Editing a minibinder against a Bacillota histidine phosphatase family protein

The target is a histidine phosphatase family protein from Bacillota.

Target sequence: MKLFVVRHGETEANLAKRYLGHSDSPLTEAGTTQVRHVATRLKTEGITGIYSSDLARSIASASFLSRNIGIPVIKDSRLRELDFGVFDFMTYVEALNAYPQEVRSWYDDWEHSFPPQGESLSALQQRVHSFLSMLVRKNHKVVALYTHGGVCDLLLSEASGRSFVASQSRPGQCFELLLLPTCQGWQLHSY

Starting binder, 65 residues: RKVDKEEIRKEFAKFAEENAGASPQEMLLAIPDLAEEVAEKYGFDDVEEVAEYLYLLLRMYNPPS

In silico complex, binder last:
């Protein structure tokens, strides 16, 4: 199965350098242009399924492709951005001032620590892998996935073998992955 | 010398201030060179560990959504 993975377009929160988990922020004009271009590129790729995070910025980004090819968007909360908990909608400086110990602990163990009331990267990985385990069994040859920076960076890292922190995607980025079934589940490769 | 995260944080703060007008991608592409400069300046043994921590600090500075 070929995957076109799309990070939603630039939001106003991105310009303000705010953590954005479950809170909403509208796409900027540039963000809308980014995802409109992706939708035009993907129009002829033979996509038969569109999956998206159920967060509004991801749904809005996916809607351009859905309209172009006449395929409905299937929402799945396993494609959500990391739950930043109490850091949601804060800048780094605001979070450090409000929760200095928690911010330091979080970045000292970014895989297993989590923002208060949030989730760890390990928890995000588990739900994304659960989604891929479901997706690999679907009768599709080509699928579009609309999701967020944390999920995109994870998938890029796993497909390339580069570290998560070095695998930083950009808003509106579209990249191709190969999802292959195996006897133990699936494998993910760069295309 | 073993990598010291406090020195790396100080150097990242200077880098971020000096590059306040740069895009997130421009800052990301600069990390390998910054890691080499910091490792050389402080005599750190492991430039890859310096780079990994700088990537983490950049992710904090330019949060995902």
């Amino acid at each position: 199965m070929k995957l076109f993975v799309v990070r939603h377009g630039e939001t106003e929160a991105n310009l303000a350098k705010r953590y954005l988990g479950h809170s909403d922020s509208p796409l900027t004009e540039a963000g809308t242009t980014q995802v409109r271009h992706v939708a035009t590129r993907l129009k002829t790729e033979g996509i038969t399924g569109i999956y998206s995070s159920d967060l509004a910025r991801s749904i809005a980004s996916a809607s351009f492709l859905s309209r172009n090819i006449g395929i409905p968007v299937i929402k799945d909360s396993r494609l959500r951005e990391l739950d930043f908990g109490v850091f949601d909608f804060m800048t780094y400086v605001e979070a450090l001032n409000a929760y200095p110990q928690e911010v330091r602990s979080w970045y000292d163990d970014w895989e297993h620590s989590f923002p208060p009331q949030g989730e760890s990267l390990s928890a995000l990985q588990q739900r994304v892998h659960s989604f891929l385990s479901m997706l690999v069994r679907k009768n599709h040859k080509v699928v579009a996935l609309y999701t967020h920076g944390g999920v995109c960076d994870l998938l890029l890292s796993e497909a390339s073998g580069r570290s998560f922190v070095a695998s930083q995607s950009r808003p509106g980025q579209c990249f191709e992955l190969l999802l292959l079934p195996t006897c133990q589940g699936w494998q993910l490769h760069s295309y | 010398r073993k990598v010291d995260k406090e020195e790396i944080r100080k150097e990242f703060a200077k880098f971020a201030e000096e590059n306040a007008g740069a895009s997130p991608q421009e800052m990301l592409l600069a990390i390998p060179d910054l890691a080499e400069e910091v490792a050389e300046k402080y005599g750190f043994d492991d430039v890859e560990e310096v780079a990994e921590y700088l990537y983490l600090l950049l992710r904090m500075y330019n949060p995902p959504s």

None of these binders has been made or tested; all structures and binding effects are computed predictions.

Q: In the binder's third helix, Tyr55 rests against target Val165 and Ala166, with a backbone hydrogen bond to Gln168, while Arg59 touches target Phe164 and forms a salt bridge with Asp153. What happens to predicted binding with Tyr55Phe and Arg59Asp?

A: It deteriorates sharply, and the model cannot place the binder reliably. Aspartate would bring a negative charge toward target Asp153, a plausible cause, though the edits are not separated. The starting design remains the parent, the best design so far.

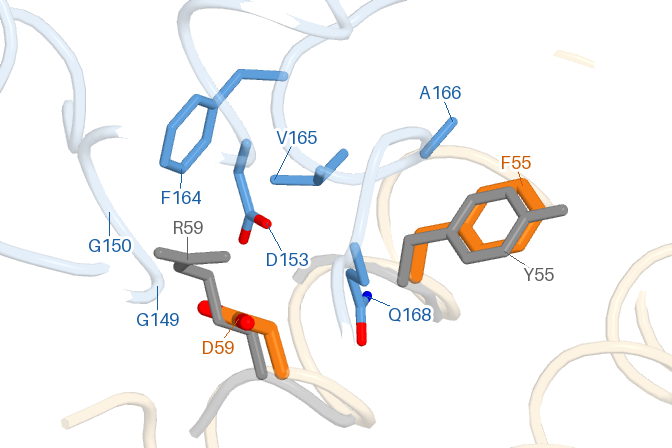
Tyr55Phe and Arg59Asp near target Asp153, Phe164 and Val165, with old side chains gray, new ones orange and target residues blue. These views use one predicted model apiece and draw its polar contacts as dashes; a bond that most other predictions lack is treated as absent in the text.

Q: On that helix, Glu52 hydrogen-bonds to target Ser163, Leu56 lies against target Tyr107, Trp110 and Val165, and Arg59 pairs with target Asp153. Sort Glu52Trp, Leu56Ala and Arg59Phe together into a predicted bin: stronger binder, weaker binder, or no change.

A: Weaker binder, so the parent stays. Trp52 reaches target Trp110 and Val165, Ala56 retains only Tyr107, and Phe59 meets Phe164 and Gln168. The new rings apparently fail to repay the lost polar bonds and leucine packing.

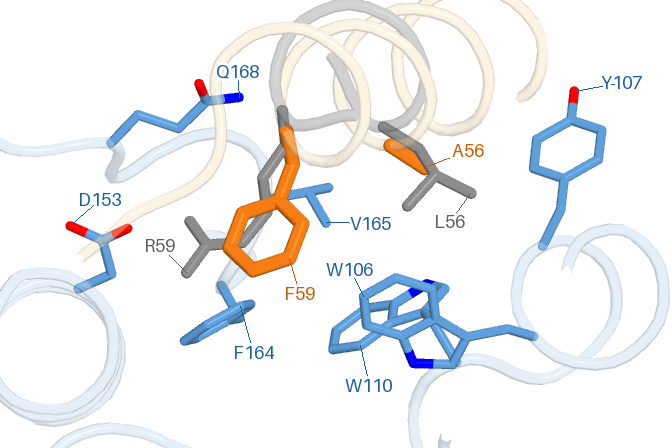
Arg59Phe and Leu56Ala with target Tyr107, Trp110, Asp153 and Phe164.

Q: Lys5, in the binder's first helix, forms a salt bridge with target Asp108; Leu58, in the third, grazes target Gln168. In the model, do Lys5Ala and Leu58Met tighten or loosen the complex?

A: Neither, and the parent is retained. Ala5 makes no lasting contact and Met58 still only grazes Gln168, suggesting that this salt bridge is dispensable.

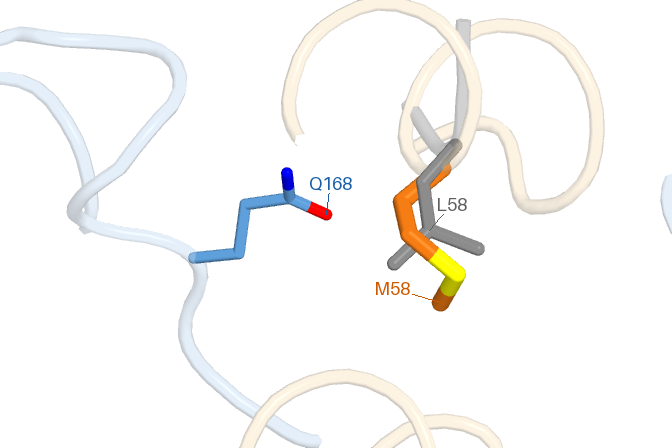
Leu58Met beside target Gln168.

Q: Besides Arg59, with its bridge to target Asp153, the binder has Pro63 in its terminal loop, against target Lys17, Arg18 and Tyr19. What would you expect Arg59Phe and Pro63Val to do to binding strength?

A: Probably weaken it greatly, so both are dropped. Val63 keeps proline's neighbors, while the binder's Ser65 rearranges its hydrogen bonds. Phe59 touches target Phe164 and Gln168 but offers Asp153 no hydrogen bond, a likely cost shared with the second step.

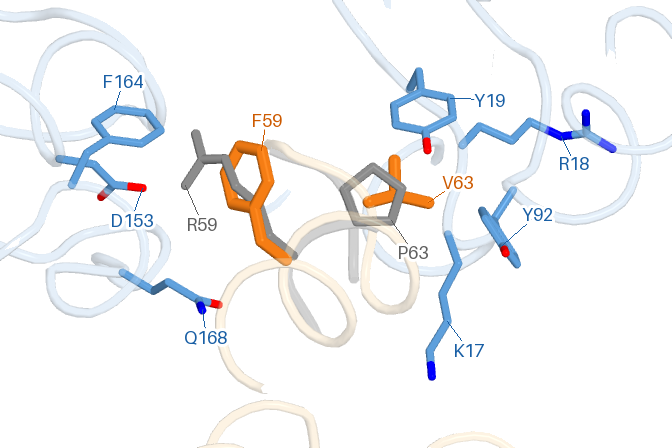
Arg59Phe and Pro63Val with target Lys17, Arg18, Tyr19 and Asp153.

Q: The binder's Glu6, in the first helix, only brushes target Arg104. What does Glu6Tyr do to predicted affinity?

A: It leaves it about the same, and the parent stands. Tyr6 finds no stable partner, so a marginal contact seems to go at little cost.

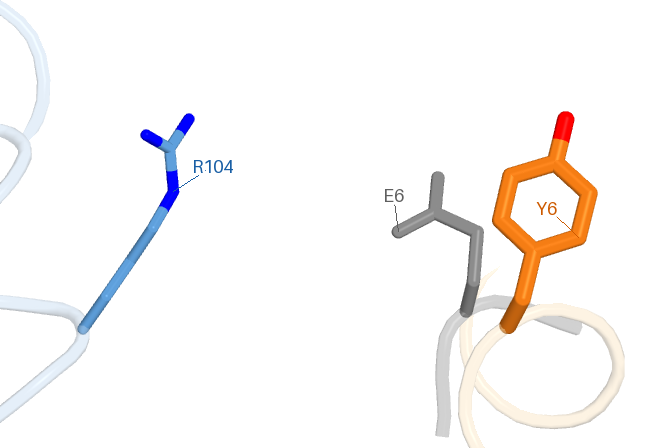
Glu6Tyr near target Arg104.

Q: Leu28, in the binder's second helix, leans on target Gln168, and Tyr55 touches target Val165, Ala166 and Gln168. How does predicted binding respond to Leu28Tyr and Tyr55Val?

A: It deteriorates, and neither edit is kept. Tyr28 makes no persistent contact, Val55 scarcely reaches Val165, and the binder's Glu52 loses its bond to target Ser163. Thinner coverage of this target loop probably explains the loss.

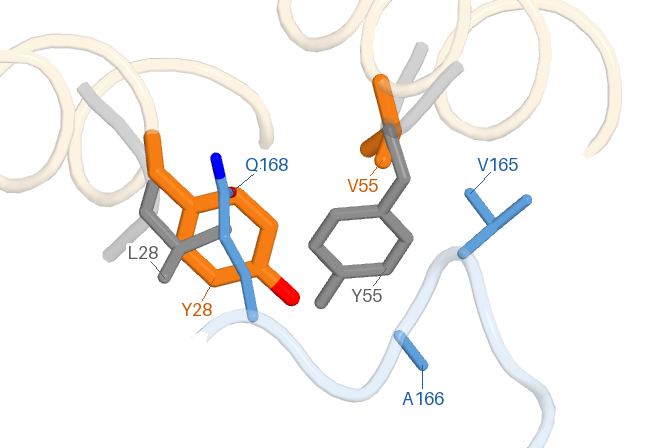
Tyr55Val and Leu28Tyr with target Val165, Ala166 and Gln168.

Q: The binder's Pro63 sits against target Lys17, Arg18 and Tyr19. Which predicted bin suits Pro63Ala: stronger, weaker, or unchanged?

A: Stronger, and this design becomes the parent. Ala63 keeps all three neighbors. The binder's Ser65 gains a backbone hydrogen bond with target Gly149 and loses those to target Arg57 and His148. Removing proline's ring may let the tail settle better, but the Val63 design made the same exchange, so those bonds alone do not explain the gain.

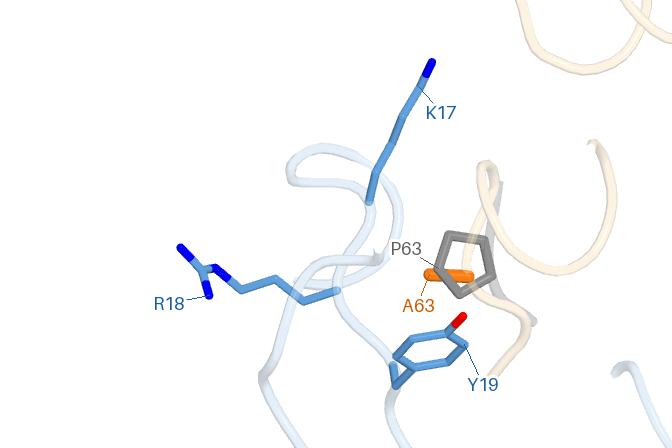
Pro63Ala against target Lys17, Arg18 and Tyr19.

Q: The binder's Glu52 hydrogen-bonds to target Ser163. Does Glu52His tighten or loosen the modelled complex?

A: Neither, so Glu52 stays. His52 gives up the hydrogen bond and rests on target Val165 instead, perhaps an even trade.

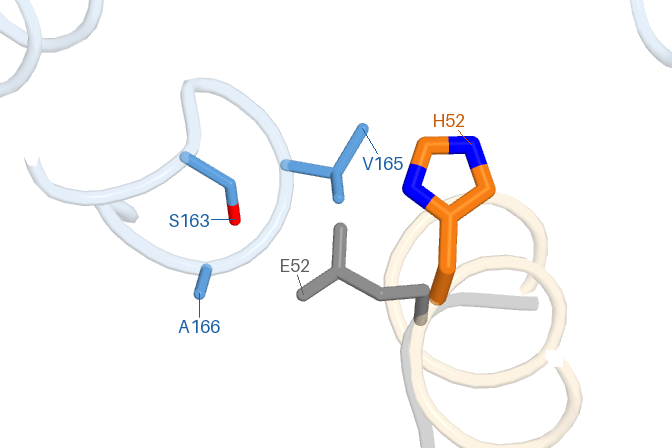
Glu52His near target Ser163, Val165 and Ala166.

Q: The binder's Ala13, in the first helix, and Ala22, in a loop, have no regular target contact; Tyr53, in the third helix, skims target Tyr107. What would you expect from Ala13Asp, Ala22Gly and Tyr53Phe?

A: Probably no change in binding, and the parent stays. Asp13 skims target Tyr92, Gly22 stays clear, and Phe53 settles against Tyr107. The binder's Glu6 also gains a salt bridge with target Arg104, yet these additions bring no net predicted benefit.

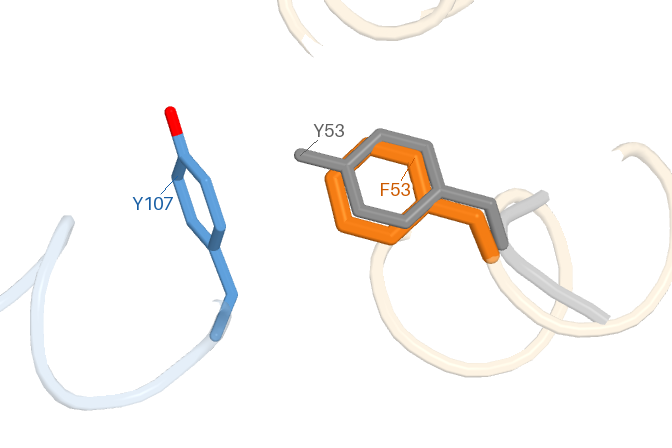
Tyr53Phe beside target Tyr107.

Q: Gln25, in the binder's second helix, touches target Arg170. Met60, in the third, nestles among target Tyr92, Trp106 and Tyr107, its backbone bonded to Tyr19. What do Gln25Glu and Met60Ile do to predicted affinity?

A: They reduce it and are discarded. Glu25 gains a salt bridge with Arg170, and Ile60 keeps methionine's contacts while adding target Trp110, so the contacts do not account for the loss. Isoleucine, branched near the backbone, might fit less comfortably.

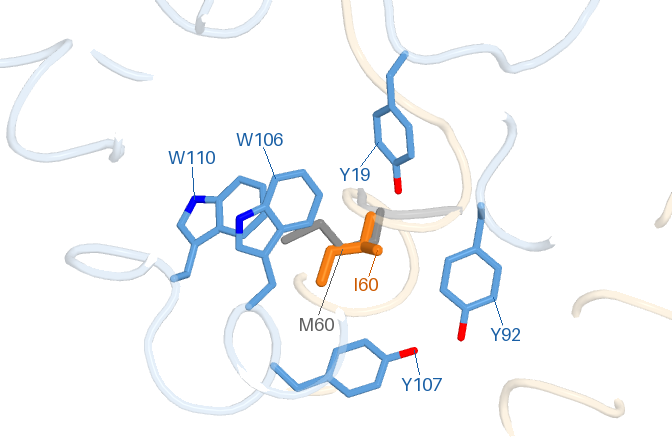
Met60Ile among target Tyr92, Trp106, Tyr107 and Trp110.

Q: Tyr61, late in the binder's third helix, touches target Lys17, and Pro64, in the tail, touches target Tyr19 and Phe84. What happens to predicted binding with Tyr61Val and Pro64Ile?

A: It stays level, as does the choice of parent. Val61 meets target Tyr92, and Ile64 meets target Gly149 and Gln168. The binder's end seems able to swap partners without a net penalty.

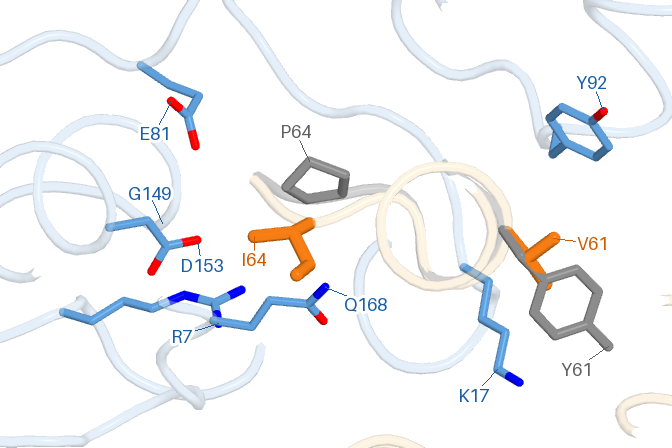
Pro64Ile and Tyr61Val near target Lys17, Tyr92, Gly149 and Gln168.

Q: The binder's Leu28 touches target Gln168, Arg59 bridges to target Asp153, and Met60 lies among target Tyr92, Trp106 and Tyr107. Into which predicted bin do Leu28Phe, Arg59Trp and Met60Leu fall?

A: No change, so they are not carried forward. Phe28 adds target Ala166, and both Trp59 and Leu60 add target Trp110. Trp59 also hydrogen-bonds to Asp153. Its ring NH, which phenylalanine lacks, may let it stand in for arginine.

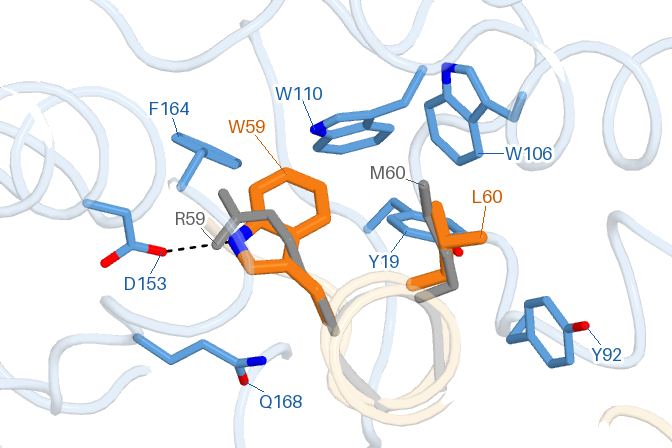
Arg59Trp and Met60Leu with target Tyr92, Trp110, Asp153 and Phe164.

Q: The binder's Ala22 is off the interface, Leu56 contacts target Tyr107, Trp110 and Val165, and Leu58 grazes target Gln168. Do Ala22Leu, Leu56Thr and Leu58Tyr tighten or loosen the modelled complex?

A: They loosen it, and the parent stays. Leu22 and Tyr58 add no contacts, while Thr56 keeps only Tyr107. As with Ala56, a shorter side chain probably leaves this hydrophobic patch underfilled, although neither was tried alone.

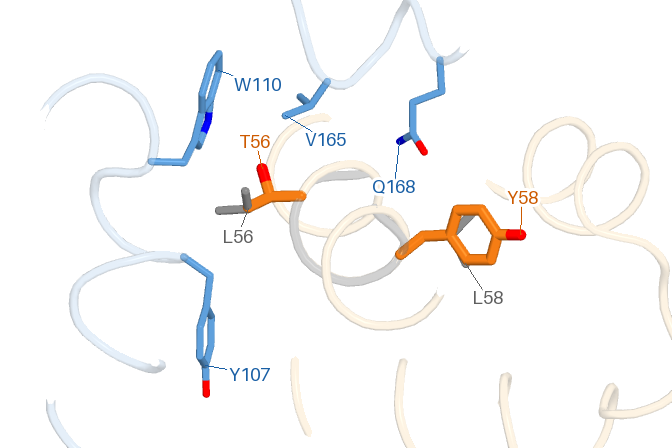
Leu56Thr and Leu58Tyr near target Tyr107, Trp110, Val165 and Gln168.

Q: The binder's Tyr55 covers target Val165 and Ala166, Arg59 pairs with target Asp153, and Pro64 touches target Tyr19 and Phe84. What would you expect Tyr55Arg, Arg59Trp and Pro64Val to do to binding?

A: Probably strengthen it, and all three enter the new parent. Arg55 retains Val165 and the backbone bond to target Gln168, while Val64 moves to target Gly149. Trp59 hydrogen-bonds to Asp153 and spreads across target Phe84, Trp110, Phe164, Val165 and Gln168. Broad packing with a preserved polar bond may help, but Trp59 brought no gain in its earlier combination, so credit belongs to the set.

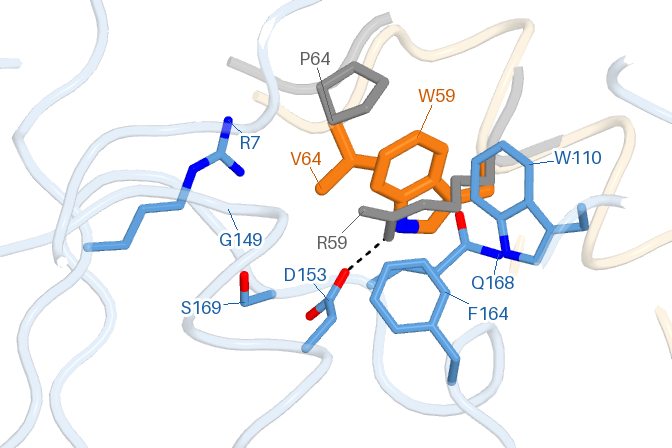
Arg59Trp and Pro64Val with target Trp110, Gly149, Asp153 and Phe164.

Q: The binder's Glu52 still hydrogen-bonds to target Ser163. What does Glu52Ser do to predicted affinity?

A: It reduces it, so glutamate remains. Ser52 loses the bond and hardly reaches target Val165. Histidine lost the same bond harmlessly but packed against Val165, so serine is probably too short to supply either interaction.

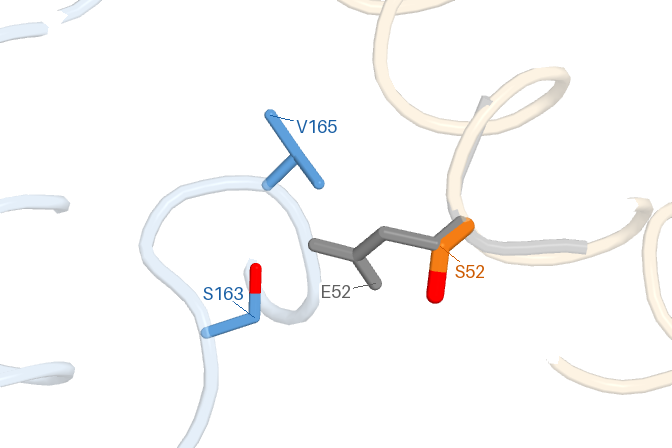
Glu52Ser near target Ser163 and Val165.

Q: The binder's Gln25 lies against target Arg170. What happens to predicted binding with Gln25Tyr?

A: It stays level, and the parent is unchanged. Tyr25 also lies against Arg170, apparently serving about as well as glutamine.

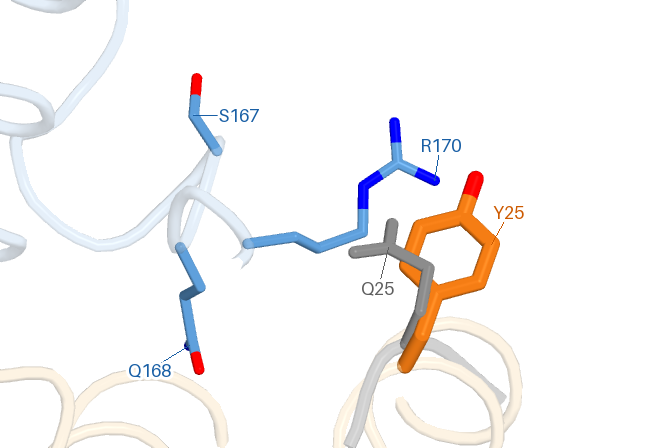
Gln25Tyr near target Gln168 and Arg170.

Q: Ile8, in the binder's first helix, has no sustained target contact, and Tyr53 skims target Tyr107. Do Ile8Leu and Tyr53Phe give a predicted stronger binder, a weaker one, or no change?

A: A stronger binder, and both are kept. Phe53 rests on Tyr107, the binder's Leu56 regains that same partner, and its Lys5 bridges to target Asp108. Leu8 stays off the target but might adjust how the helices pack. Phe53 gave no gain in an earlier combination, so neither edit can take sole credit.

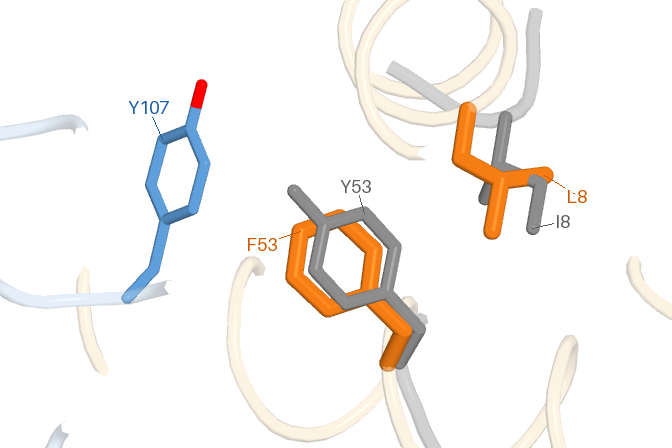
Tyr53Phe and Ile8Leu, with target Tyr107.

This last design is the best overall, predicted to bind far better than the start, with a confidently modelled interface. It carries Ile8Leu, Tyr53Phe, Tyr55Arg, Arg59Trp, Pro63Ala and Pro64Val.

Final sequence: RKVDKEELRKEFAKFAEENAGASPQEMLLAIPDLAEEVAEKYGFDDVEEVAEFLRLLLWMYNAVS

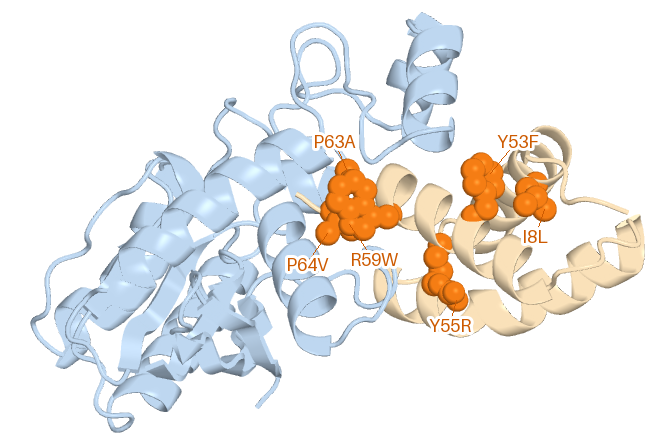
The final complex, with the target pale blue, the binder pale orange and side chains that differ from the start as orange spheres.

Q: What does this target want from a binder?

A: The predictions favor an interface carried by the binder's third helix and tail. Position 59 suits tryptophan or arginine, which both pack on target Phe164 and donate a hydrogen bond to Asp153. Leu56, Met60 and Phe53 supply hydrophobic bulk against the aromatic patch around target Tyr107. Position 55 seems to need a side chain long enough to cover target Val165, and position 52 one that reaches Ser163 or Val165. In the tail, alanine is favored over proline at 63, Val64 meets target Gly149, and Ser65 hydrogen-bonds near target Arg7, Asn14 and Leu20. Binder positions 5, 6 and 58 look more tolerant.

The predictions argue against serine at 52 and, from combined edits only, against aspartate or phenylalanine at 59 and short side chains at 55 or 56. Extra contacts or salt bridges do not by themselves promise better predicted binding.